The starting design was a nanobody (VHH) that sat against a methyltransferase FkbM domain-containing protein from Cyanophyceae, chiefly through its third complementarity-determining region (CDR3). All structures and binding effects described here were predicted by computation, and none was measured experimentally. Residues are numbered sequentially along each chain, not by an antibody scheme.

Target sequence: MVFDSTHCKAKTGLIKETPNGTDWYIYKSKADSLQVEVIFDIGANIGQTAIKFAQSFPQAKIFSFEPVTATFKQLKENTKNLSGISCFQIGLGSESGKYDIFLKSNSQCNSFVFDANNCISNASEEVIIKTVAEFCQENNIQKIDILKTDTEGFDLQVIQGAEALLKKNQVLFILSEVGFNPSDALHTNFFKLKSYLDTFNFEFLGFYDFGYSRKGSLKYCNALFHNRCFIQNT

Starting nanobody: QVQLQESGGGLVQPGGSLRLSCAASGFTVNDYYMSWVRQAPGEGREWVSSISPGDGATYYADSVKGRFTIARDNVKNTLYLLMDSLKSDDTAVYYCARAPSLNLVDSWGQGTQVTVSS

Predicted starting complex, target first:
Amino acid sequence: MVFDSTHCKAKTGLIKETPNGTDWYIYKSKADSLQVEVIFDIGANIGQTAIKFAQSFPQAKIFSFEPVTATFKQLKENTKNLSGISCFQIGLGSESGKYDIFLKSNSQCNSFVFDANNCISNASEEVIIKTVAEFCQENNIQKIDILKTDTEGFDLQVIQGAEALLKKNQVLFILSEVGFNPSDALHTNFFKLKSYLDTFNFEFLGFYDFGYSRKGSLKYCNALFHNRCFIQNT
Amino acid sequence: QVQLQESGGGLVQPGGSLRLSCAASGFTVNDYYMSWVRQAPGEGREWVSSISPGDGATYYADSVKGRFTIARDNVKNTLYLLMDSLKSDDTAVYYCARAPSLNLVDSWGQGTQVTVSS
Repeated sequence: MVFDSTHCKAKTGLIKETPNGTDWYIYKSKADSLQVEVIFDIGANIGQTAIKFAQSFPQAKIFSFEPVTATFKQLKENTKNLSGISCFQIGLGSESGKYDIFLKSNSQCNSFVFDANNCISNASEEVIIKTVAEFCQENNIQKIDILKTDTEGFDLQVIQGAEALLKKNQVLFILSEVGFNPSDALHTNFFKLKSYLDTFNFEFLGFYDFGYSRKGSLKYCNALFHNRCFIQNT
Repeated sequence: QVQLQESGGGLVQPGGSLRLSCAASGFTVNDYYMSWVRQAPGEGREWVSSISPGDGATYYADSVKGRFTIARDNVKNTLYLLMDSLKSDDTAVYYCARAPSLNLVDSWGQGTQVTVSS
């Protein structure tokens, strides 16, 4: 129903200042009179993003997913005083099952000798993966206002696991960490993700939170997508 | 159904070489990250090497870099690990693994034993 106009809706002109990625979709949500109620924080790590979401959306329920045991313990500790955040020791992906994840798969593990806890961890850990759609069905979740993914190259599979909700326009925003180099195995390929989301009612809004290589090329960032057909009252 | 069958292990002296093979069926190896992972007695599994789908970019653990070479034959649907300058520390069961992303494994082979001893 609402059609994008050729003019900025900030009353008198273009928005000249771009907030960081978190602030941008907060701004967009308020400008569209949408209330953010359900947030999925996939690849929650130690909870840094979930905490920012709780501060920005104090009425929202935040579902944080972190499959790795040591990281999950830190996530729970860091969020224990924030009642809006529920933590789950599972990963999300395109197919449910038990998988093995390698925590230190490159040369930088050797540089962590100073932190014995990081160096003592085994090379792999068995983790439980569910799909977003399965989790939502099991927990009676009808919509997701912000689907945040940061899974070190697994983000497309996470989003594919939400396909049932995507087809029904039940996901408002997708914010995913992406990369641009086909040989960058640690970041989800932006072009593949966009090509997939183009088959649904999403529009690409922009990039946020840029990471550059030492040579000055853009290596990764957050990509934000917005569902033009989101069903808010369902 | 996904099947991964390793072969080519054996007993070798330090400084020697071996070539491991992993015959894959039920999927196309070029569509996935394919990995070698090893497990020494009493140890956890250790990632060794991976090759990316499509472009075939290769990745190596520091412990094997410069000594091991991962390769893929898309016609035979087979993954290889060429191991040179073998050390006693390389003694392990070597597994072929299919991965939807670099560090997440969804399927394993049965393994092949490599023993490096004098």

In CDR3, Asn103 and Val105 formed backbone hydrogen bonds with a target strand at Phe102 and Asp100, respectively, while Pro100, Ser101 and Leu104 gathered around target Phe154. Framework residues Val37, Trp47 and Trp108 also lay against Phe102. Nearby, binder Tyr33, Tyr59 and Leu102 met a target loop carrying Ser183 and Ala185. Each mutant was compared with the incumbent, the best design up to that point.

The first mutant, Pro100Gly, replaced the CDR3 proline resting on target Phe154. It was predicted to weaken binding greatly, and no reliable bound arrangement emerged. Glycine removes both a packing surface and a backbone restraint, either of which may have mattered.

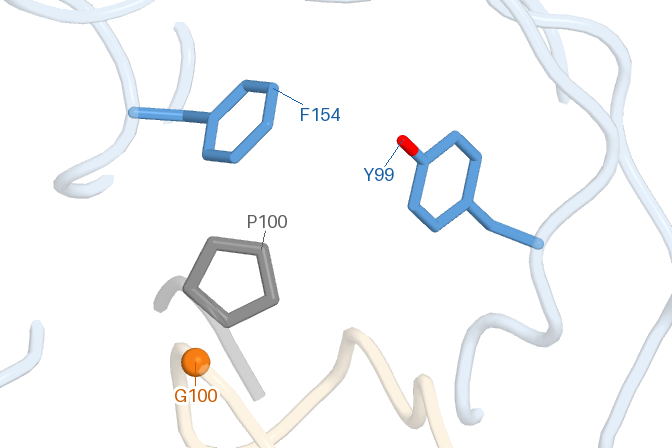
Pro100Gly beside target Tyr99 and Phe154, with the old side chain in gray, the new residue in orange and target residues in blue. Throughout, dashed lines are the polar contacts of just the one model drawn; the text goes by what most predictions agree on, which may be fewer bonds.

Leu104Trp altered the CDR3 residue lodged among target Tyr99, Ile101 and Phe154. Predicted binding diminished sharply. The nanobody could not be placed with confidence, plausibly because the indole was too large for the space that leucine had occupied.

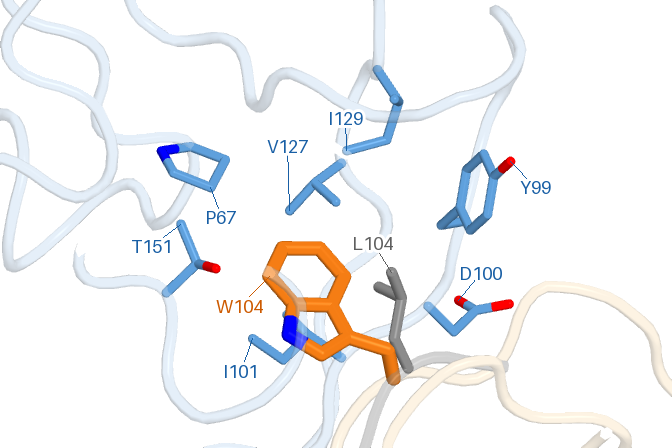
Leu104Trp among target residues including Tyr99, Ile101 and Val127.

In CDR1, Tyr33Met exchanged the ring lying on target Ala185 for a flexible thioether chain. This was predicted to weaken binding. Methionine only grazed Ala185, suggesting that the broad ring covered this small residue more effectively.

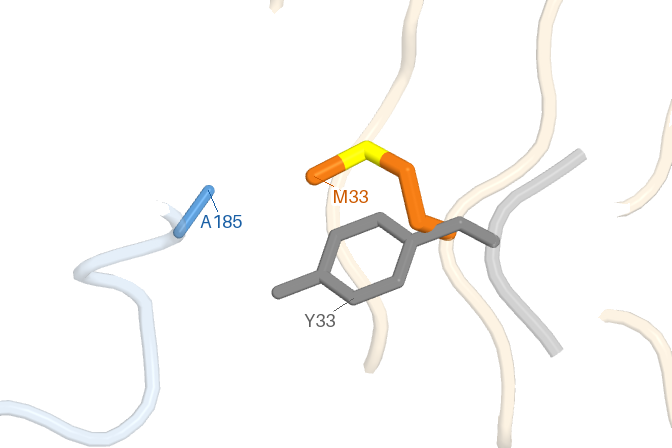
Tyr33Met beside target Ala185.

Ser101Asp introduced a charge where the CDR3 serine touched target Phe154. The substitution was predicted to diminish binding severely and left the complex without a dependable pose. A carboxylate may have been costly to strip of water beside that nonpolar ring.

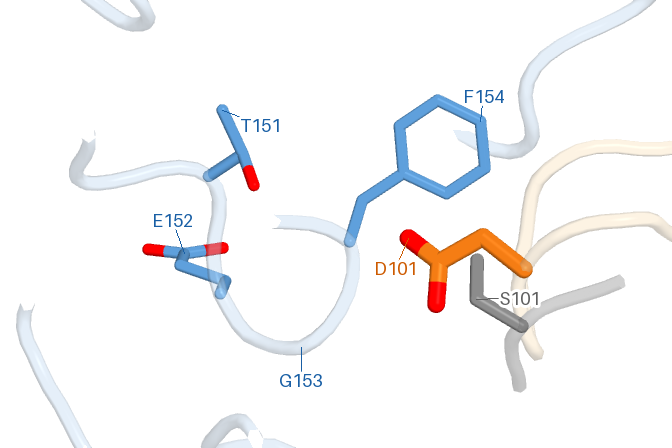
Ser101Asp with target Thr151, Glu152, Gly153 and Phe154.

Leu104Val shortened the side chain that contacted target Tyr99, Ile101 and Phe154. Predicted binding was essentially unchanged, and leucine was retained. Valine kept the same partners, and the backbone of binder Pro100 gained a hydrogen bond to target Gln157. The site thus appeared to tolerate a smaller aliphatic group far better than a bulky aromatic one.

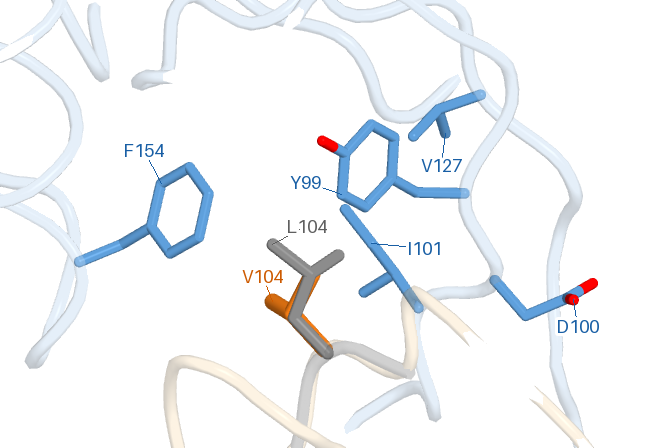
Leu104Val among target residues including Tyr99, Ile101 and Phe154.

In CDR2, Ala57Val enlarged a residue that only brushed target Ser183. The change was predicted to leave binding about the same and was not kept. Valine made no persistent contact with the target, so its added nonpolar surface apparently went unused.

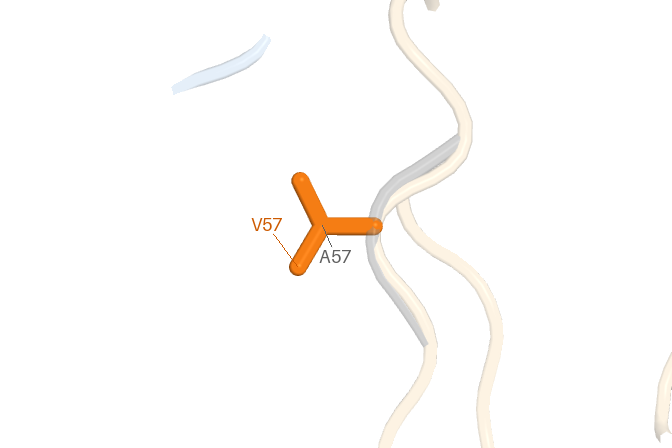
Ala57Val, with the earlier binder laid onto the new pose and no target residue near enough to draw.

Ala57Leu/Leu102Lys/Val105Trp combined substitutions in CDR2 and CDR3. Ala57 had lightly touched target Ser183, Leu102 had rested on Ala185, and Val105 had contacted Phe102 while pairing with the Asp100 backbone. Together they were predicted to weaken binding greatly, and no trustworthy pose was obtained. Charge at a nonpolar contact or crowding at the paired strand could have been responsible, but the effects could not be separated.

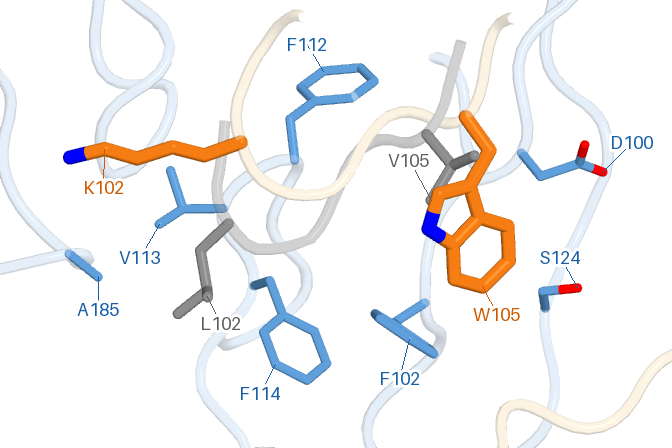
Leu102Lys and Val105Trp with target residues including Asp100, Phe102 and Ala185.

Ser101Ala removed the hydroxyl from the serine adjoining target Phe154. It was predicted to boost binding, and this mutant became the incumbent. Alanine made only slight contact with Phe154, so added packing did not explain the gain. Considered alongside aspartate, it suggested that a polar group was unfavorable here.

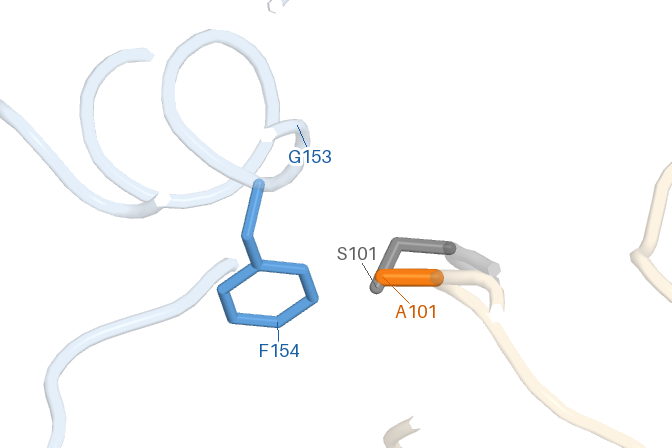
Ser101Ala beside target Gly153 and Phe154.

Pro100Gly was then tested in the Ala101 background, where the proline lay against target Tyr99 as well as Phe154. Once more it was predicted to diminish binding sharply, with no reliable placement of the nanobody. Changing the neighboring residue had evidently not made glycine acceptable.

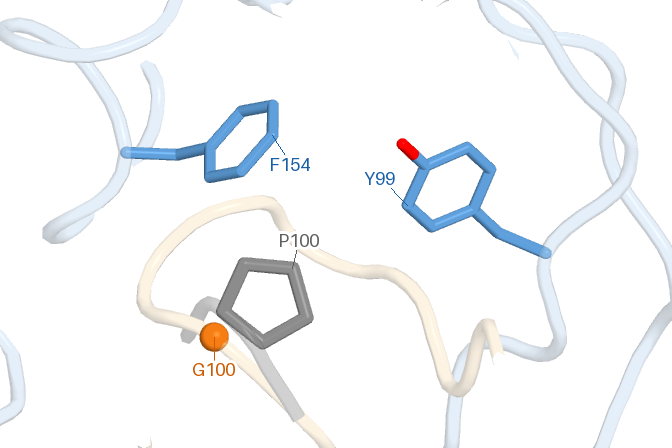
Pro100Gly laid onto the earlier design's pose, beside target Tyr99 and Phe154.

Pro100Glu put a longer, acidic side chain in place of the same ring against Tyr99 and Phe154. Binding was predicted to weaken, though less than with glycine. Glutamate still contacted both aromatic residues, consistent with its methylene groups supplying some of the packing but not the rigidity of proline.

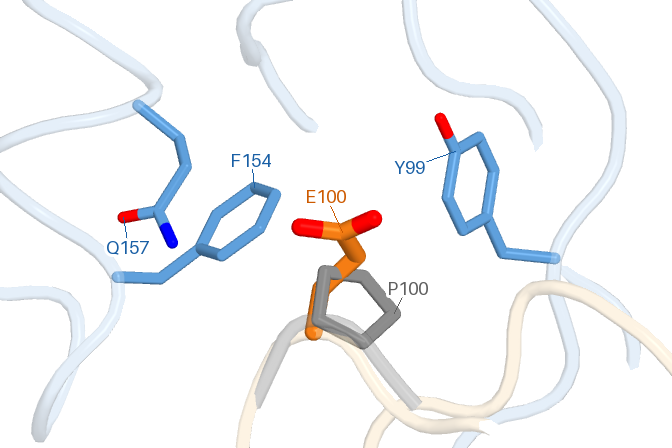
Pro100Glu with target Tyr99, Phe154 and Gln157.

Tyr33Asn replaced the CDR1 ring over target Ala185 with a short amide. The mutant was predicted to diminish binding. Like methionine, asparagine scarcely reached Ala185. Since nonpolar and polar replacements fared alike, the size and shape of tyrosine were probably what counted.

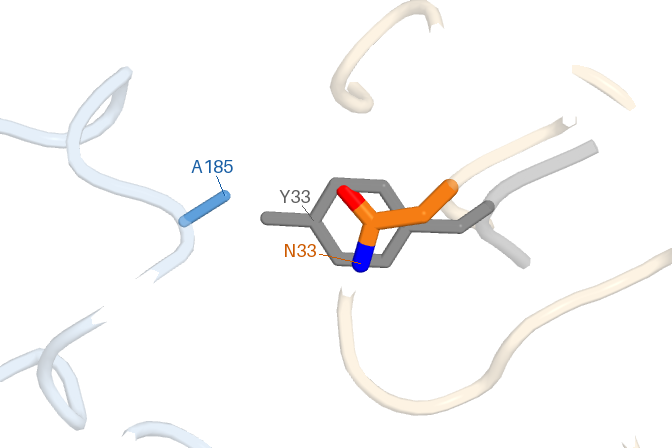
Tyr33Asn beside target Ala185.

Asp55Ile changed a CDR2 aspartate that made only glancing contact with target Pro182 and Ser183. It was predicted to strengthen binding and joined Ser101Ala in the incumbent. Isoleucine settled against both loop residues, while binder Ala57 now packed against Ser183 and binder Tyr59 against Ala185. A branched hydrocarbon probably suited the proline ring better than a carboxylate did, allowing CDR2 to sit closer.

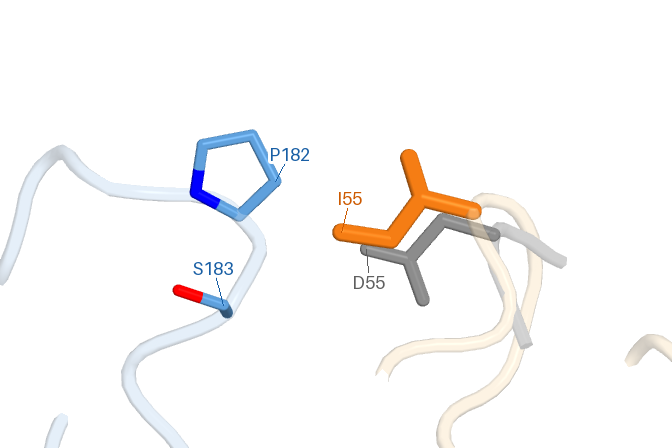
Asp55Ile beside target Pro182 and Ser183.

Gly54Glu/Ala57Ile/Asn103Phe followed. Gly54 had no lasting target contact, Ala57 lay on target Ser183, and Asn103 hydrogen-bonded to the backbone of target Phe102 through both its main chain and its side chain. The combination was predicted to boost binding, and all three substitutions were carried forward.

Glu54 formed a salt bridge with target Lys192, and Ile57 covered Pro182 and Ser183, although binder Ile55 lost its packing against Ser183. Phe103 preserved the backbone pairing and traded the side-chain hydrogen bond for contacts with target Lys104, Ile120 and Leu186. Both charge pairing and nonpolar burial may have contributed, but no single substitution could be credited.

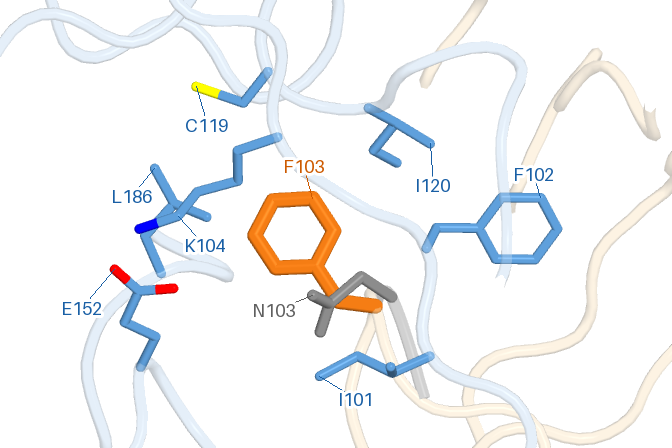
Asn103Phe among target residues including Phe102, Lys104, Ile120 and Leu186.

Asn30Gly removed a CDR1 side chain that had no stable contact with the target. Predicted binding stayed about the same, so the incumbent stood. Glycine likewise found no partner, as expected for a position outside the interface.

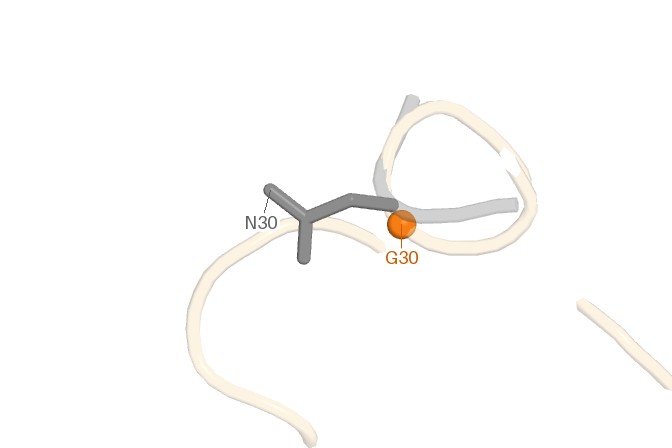
Asn30Gly, with no target residue near enough to draw.

The best design overall was therefore Gly54Glu/Asp55Ile/Ala57Ile/Ser101Ala/Asn103Phe. These substitutions were predicted to strengthen binding greatly relative to the start, although confidence in the modelled interface was only moderate.

Final nanobody: QVQLQESGGGLVQPGGSLRLSCAASGFTVNDYYMSWVRQAPGEGREWVSSISPEIGITYYADSVKGRFTIARDNVKNTLYLLMDSLKSDDTAVYYCARAPALFLVDSWGQGTQVTVSS

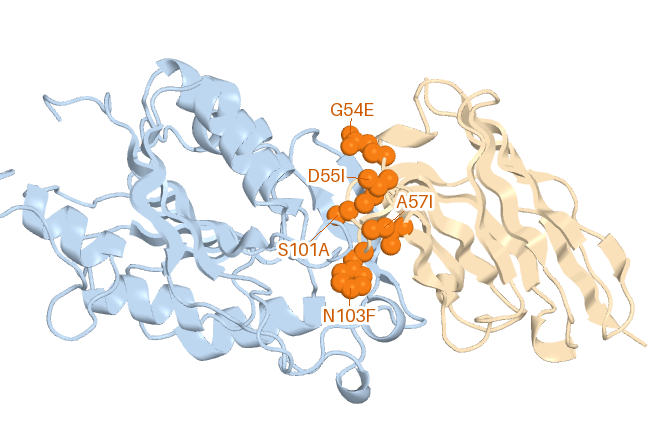
The final complex, with the target in pale blue, the binder in pale orange and side chains that differ from the start as orange spheres.

Taken together, the predictions favored a binder whose positions 103 and 105 paired through the backbone with the target strand, with framework Val37, Trp47 and Trp108 around target Phe102. Near target Phe154, they favored proline at binder position 100, a small nonpolar alanine at 101 and an aliphatic leucine or valine at 104. Along the target loop from Pro182 to Ala185, they favored tyrosine at 33 and isoleucine at 55. Glutamate at 54 facing target Lys192, isoleucine at 57 and phenylalanine at 103 were supported only as a set. They disfavored glycine or glutamate at 100, aspartate at 101, tryptophan at 104, methionine or asparagine at 33, and the combination Ala57Leu/Leu102Lys/Val105Trp.